Edits to a minibinder against NADPH-dependent 7-cyano-7-deazaguanine reductase

Target, a bacterial NADPH-dependent 7-cyano-7-deazaguanine reductase: MTYEFEKLGKPMNQPSKEMETFPSPPHVTLVRFTSDELTSFCPVTEQPDFNTVEIEYVPDKLCVESKSLKLYLWTFREERIFGEGLAAQIAQDLMDTLQPYSCKVTLHQNIRGGIKMTAVAEIER

Starting binder, 79 residues: QKELEKMLKQMKKYRKEMRKLEAKMRKAGGHHGQHPAQLAQHYGRNPKAYYYYQKYRKTRRKYYRLKYDYLMLQRQQQQ

The binder's third helix lies across the target's acidic Glu18, Glu20, Asp93 and Asp96 and reaches a less polar patch around target Pro23 and Leu62. Its first helix meets target Leu8, in a loop. All structures here are predicted, and each outcome is computed from the modelled interface rather than measured. Edited residues always belong to the binder, and each variant is compared with the current lead, initially the starting design.

1. His35Asp changes a loop residue hydrogen-bonded to target Glu79, and Arg61His removes a third-helix salt bridge to target Asp96. The variant comes out far behind in the prediction, with no reliable binding arrangement. Placing an acid beside Glu79 and withdrawing a positive charge from Asp96 could both contribute.

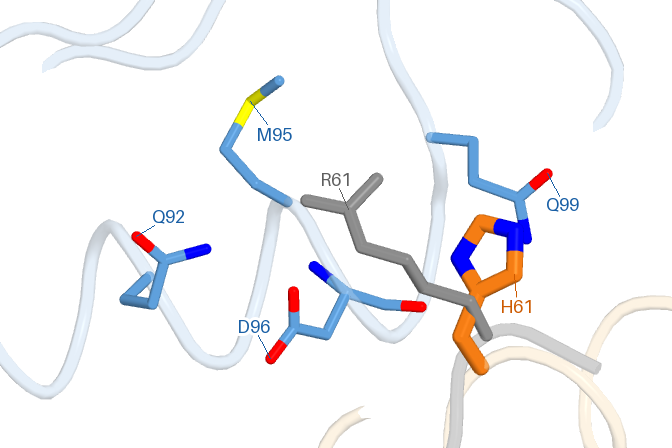
Arg61His near target Asp96 and Gln99, with the old side chain gray, the new one orange and target residues blue. These views use one predicted model apiece and draw its polar contacts as dashes; only those that persist from model to model count as bonds in the text.

2. Arg15Glu reverses a first-helix charge paired with target Glu18, while Leu71Ile reshapes a third-helix contact with target Pro23. The pair is computed to be strongly unfavorable. The binder cannot be placed with confidence, and repulsion from Glu18 is a plausible cause.

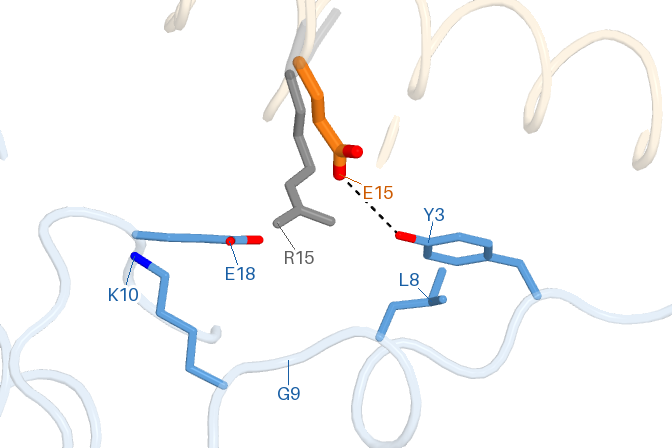
Arg15Glu beside target Leu8 and Glu18.

3. Ala40Leu enlarges a second-helix residue with no steady contact, and Tyr68His alters a third-helix ring resting on target Pro23, Lys61 and Leu62. In the prediction, this falls far behind. Leu40 reaches target Gln89, but His68 loses Pro23 and the first helix sheds some packing on target Leu8. The smaller ring may cover its patch poorly.

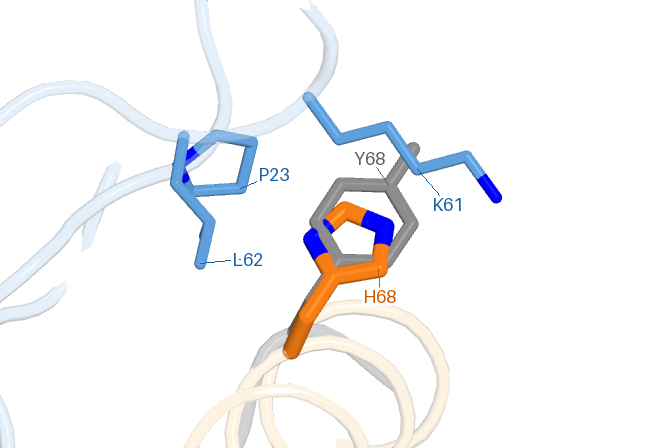
Tyr68His with target Pro23, Lys61 and Leu62.

4. Tyr64Gln and Tyr68Val replace two third-helix rings. Tyr64 lies against target Thr21 and Thr97 and hydrogen-bonds to the target's Met19 backbone, while Tyr68 covers the target's Pro23 patch. The computed effect is very unfavorable. No dependable complex emerges, probably because neither replacement offers a ring's broad surface.

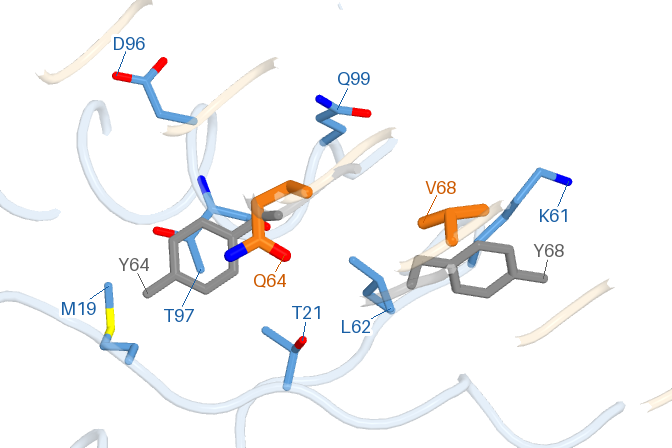
Tyr64Gln and Tyr68Val among target Met19, Thr21, Leu62 and Thr97.

5. Lys67Arg and Arg75Phe edit third-helix residues that respectively pair with target Glu20 and touch target Pro23. This variant trails far behind the current lead in the prediction. Arg67 switches its salt bridging to target Glu4 and Glu18, Phe75 finds no steady partner, and binder Leu71 leaves Pro23. The helix end appears to be less well seated.

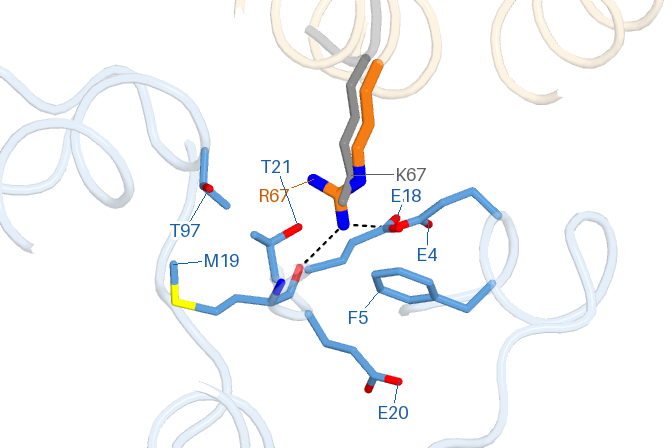
Lys67Arg near target Glu4, Glu18 and Glu20, with the old binder laid onto the new pose.

6. Leu8Tyr enlarges a first-helix residue touching the target's own Leu8, and Pro36Thr changes a second-helix residue without steady contacts. The prediction comes out about level, and neither edit is kept. Tyr8 adds target Tyr3 to its partners, but losses elsewhere, including binder Tyr70 against target Glu4, may offset the gain.

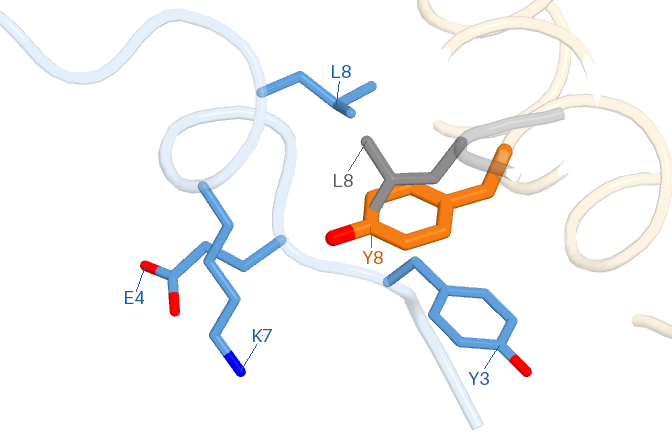
Binder edit Leu8Tyr beside target Tyr3 and Leu8.

7. Tyr64Lys replaces the ring on target Thr21 and Thr97, and Arg65Glu changes its neighbor, which hydrogen-bonds to target Gln99. Together they are computed to be highly unfavorable, leaving the binder's position uncertain. Lost ring packing and an added acid near an acidic surface are both possible reasons.

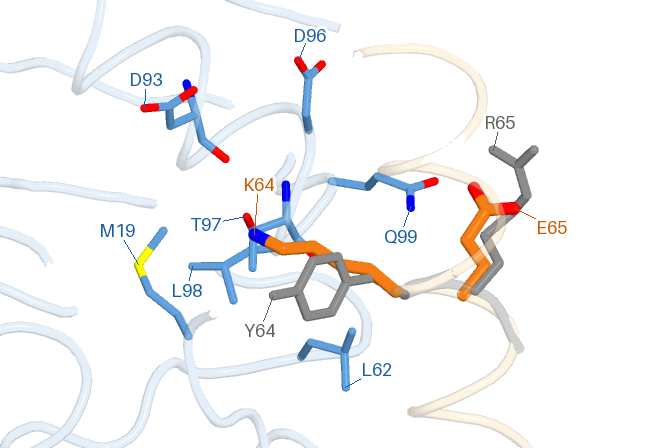
Tyr64Lys and Arg65Glu near target Thr97 and Gln99, with the variant laid onto the earlier pose.

8. Arg57Tyr replaces a third-helix residue that touches target Gln92 and pairs with target Asp96, while Arg65Gln alters the contact with target Gln99. The variant lands far behind in the prediction and has no convincing placement. Both edits remove positive charge, which this acidic site probably prefers.

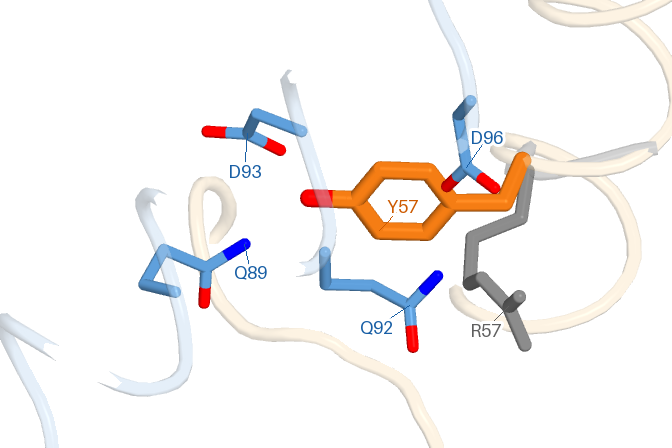
Arg57Tyr near target Gln92 and Asp96, with the variant laid onto the earlier pose.

9. His32Tyr changes a loop residue with no steady partner, and Leu71Gln makes a contact with target Pro23 polar. The variant comes out ahead in the prediction and becomes the current lead, carrying both edits forward. Gln71 still touches Pro23 and adds a hydrogen bond to the target's Thr21 backbone, whereas Tyr32 makes no steady contact in this model. An amide satisfying an exposed backbone group is a likely explanation, though the edits are not tested separately.

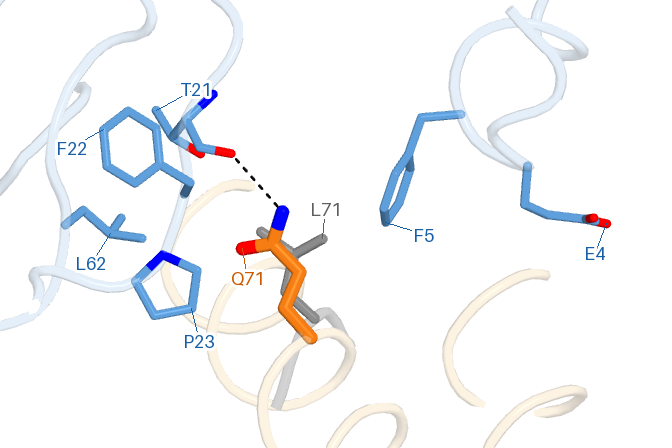
Leu71Gln beside target Thr21 and Pro23.

10. Tyr56Phe removes a hydroxyl from a third-helix ring that only grazes target Lys17, and Arg57Lys changes the partner of target Gln92 and Asp96. The combination is computed to be strongly unfavorable, with no trustworthy pose. Lysine keeps the charge, so arginine's reach and multiple hydrogen-bond donors may matter, although Phe56 could share responsibility.

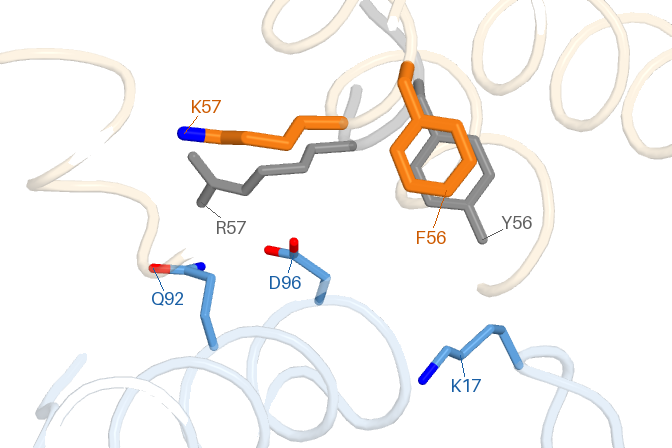
Arg57Lys and Tyr56Phe with target Lys17, Gln92 and Asp96.

11. Arg57His alters the salt bridge to target Asp96, and Tyr63Phe removes a third-helix hydroxyl bonded to target Glu18. The prediction puts this variant far behind. His57 hydrogen-bonds to Asp96 without the charge pairing, and Phe63 rests against Glu18. The binder shifts and loses hydrogen bonds to target Gln89 and Gln99, perhaps because histidine is a shorter, mostly neutral anchor.

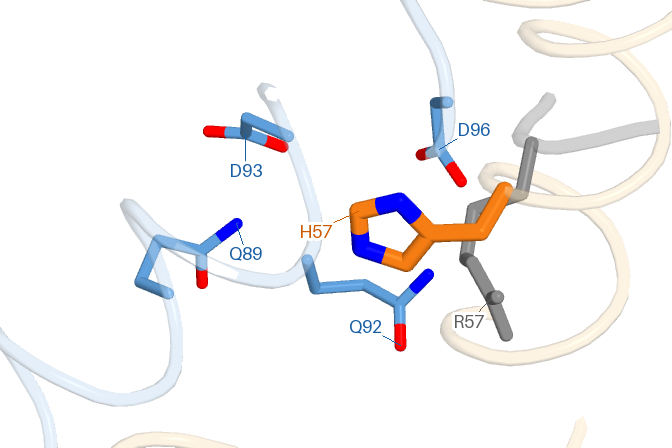
Arg57His beside target Gln92 and Asp96.

12. His31Arg changes a loop residue brushing target Arg80, and Tyr68Asn shrinks the ring on target Pro23, Lys61 and Leu62. The result is computed to be very unfavorable. Arg31 stays peripheral, while Asn68 keeps only Leu62. As with histidine and valine, a smaller side chain at position 68 seems unable to span the patch.

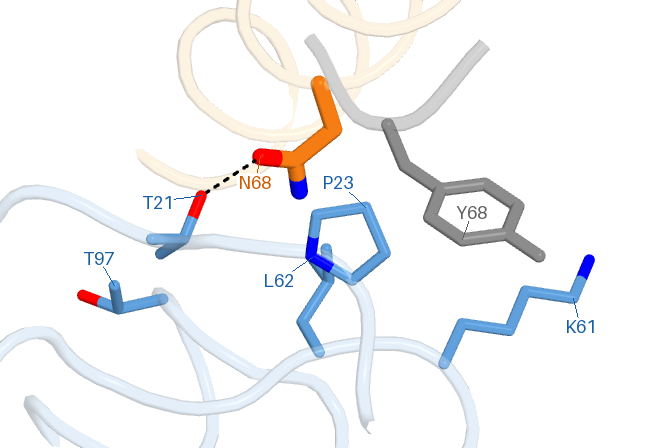
Tyr68Asn with target Pro23, Lys61 and Leu62.

13. Arg57Tyr returns with Arg65Pro, replacing the partners of target Asp96 and Gln99. This pair comes out far behind in the prediction, and no binding mode is well defined. Besides the lost salt bridge, proline lacks a backbone NH and may distort the third helix.

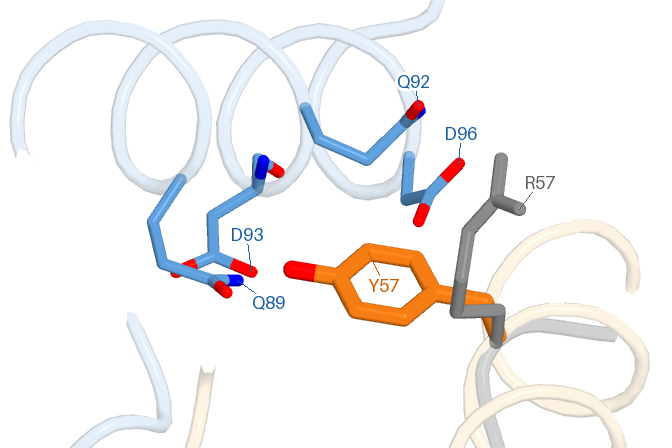
Arg57Tyr near target Asp93 and Asp96, with the variant laid onto the earlier pose.

14. Arg15Trp replaces the salt bridge partner of target Glu18, and Tyr64Leu replaces the ring on target Met19, Thr21 and Thr97. The edits are computed to be highly unfavorable. In a shifted pose, Trp15 spreads over target residues including Phe5, Leu8 and Lys10, but Leu64 keeps only Thr97 and binder Arg60 loses its bond to the target's Lys17 backbone. New first-helix packing apparently cannot make up for a disturbed center.

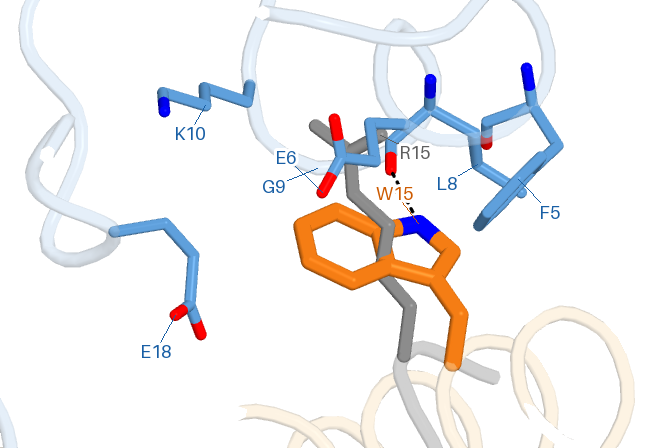
Arg15Trp among target Phe5, Leu8, Lys10 and Glu18.

15. Arg57Ser and Arg60His replace the third-helix arginines paired with target Asp96 and Asp93, respectively. The variant ends up far behind in the prediction, without a credible docked position. Both replacements are shorter and largely uncharged, and so probably serve these acids poorly.

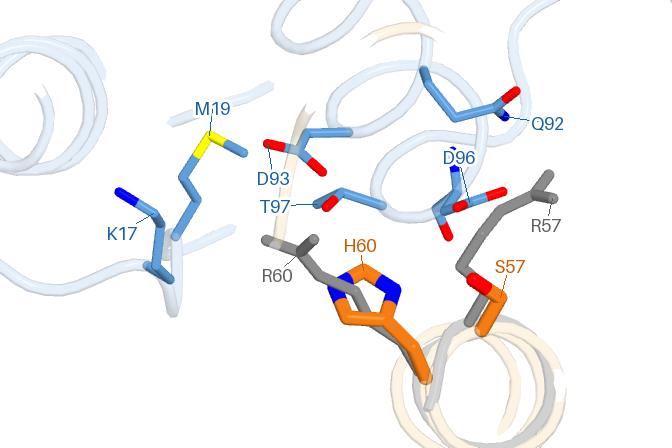
Arg60His and Arg57Ser near target Asp93 and Asp96, with the variant laid onto the earlier pose.

16. Glu22Arg reverses a first-helix charge that just reaches target Lys17, and Lys67Asn removes the salt bridge to target Glu20. The computed outcome is strongly unfavorable, and the binder's placement is unresolved. The missing charge pair, repulsion from Lys17, or both may be responsible.

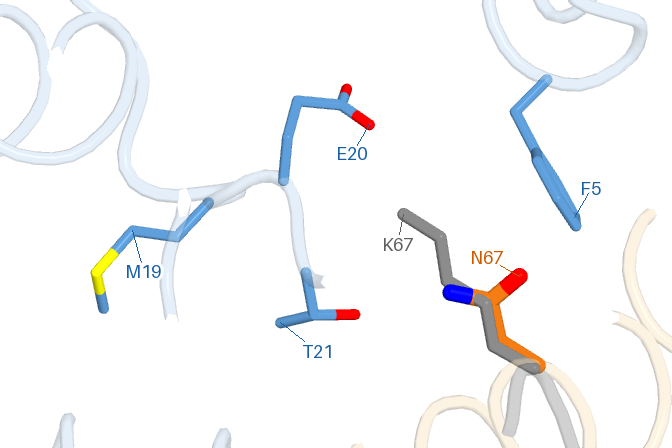
Lys67Asn near target Glu20, with the variant laid onto the earlier pose.

17. Ala37Gln changes a second-helix residue without steady contacts, and Tyr63Phe again removes the hydroxyl bonded to target Glu18. The pair is computed to be favorable, and both edits enter the current lead. Phe63 lies against target Leu8 and Glu18, while Gln37 has no steady partner. Nonpolar packing may outweigh the lost hydrogen bond, though an indirect effect of Gln37 is possible. This also points toward Arg57His as the trouble in variant 11.

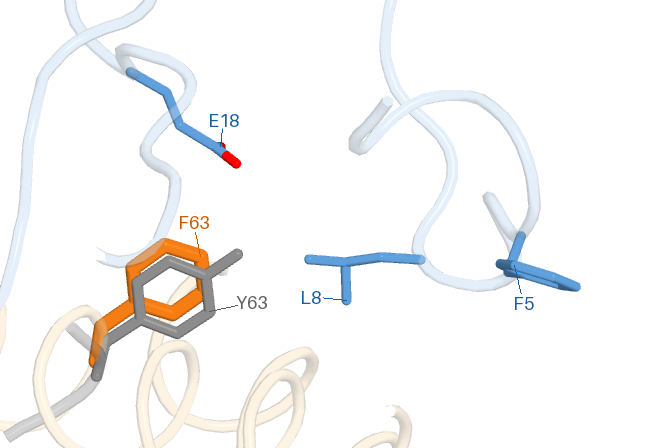
Tyr63Phe beside target Phe5, Leu8 and Glu18.

18. Arg60Lys and Tyr64Phe edit residues that hydrogen-bond to the target backbone at Lys17 and Met19, respectively. The variant comes out behind in the prediction. Lys60 still pairs with target Asp93 and Phe64 still covers target Thr21 and Thr97, but both backbone bonds disappear. Charge and ring shape seem to do only part of the work here.

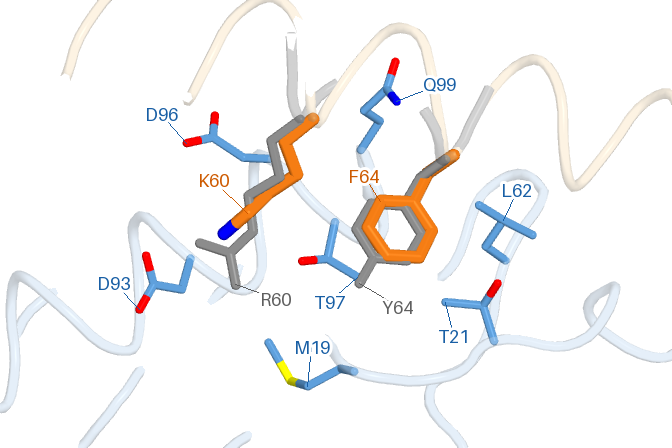
Tyr64Phe and Arg60Lys with target Met19, Thr21, Asp93 and Thr97.

The best design in the prediction is variant 17, carrying His32Tyr, Ala37Gln, Tyr63Phe and Leu71Gln: QKELEKMLKQMKKYRKEMRKLEAKMRKAGGHYGQHPQQLAQHYGRNPKAYYYYQKYRKTRRKFYRLKYDYQMLQRQQQQ

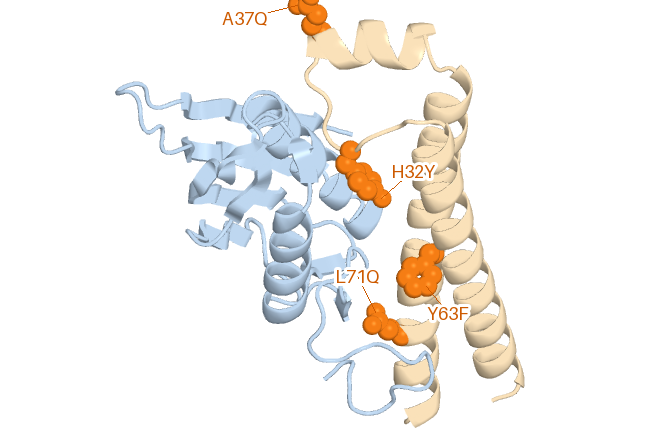
The whole final complex, with the target pale blue, the binder pale orange and side chains that differ from the start as orange spheres.

The predictions favor a binder whose third helix meets the target's acids with long, positive side chains: Arg57 and Arg61 for target Asp96, Arg60 for target Asp93, and Lys67 for target Glu20. On the first helix, Arg15 does the same for target Glu18. They also favor large rings, with Tyr64 covering target Thr21 and Thr97 while bonding to the backbone, and Tyr68 spanning target Pro23, Lys61 and Leu62.

Around this core, the favored design has a nonpolar Phe63 against target Leu8 and an amide, Gln71, that reaches the target's Thr21 backbone. In the final model, binder Tyr32 also touches target Lys17, Glu79 and Gln89. Because every edit comes paired with another, these individual preferences remain inferences.

The predictions argue against removing or reversing the interface's positive charges, shrinking the rings at binder positions 64 and 68, and putting proline in the third helix. Even swaps between arginine and lysine appear only in variants that fall behind, and added contacts at the edge bring no predicted benefit when the central ones are lost.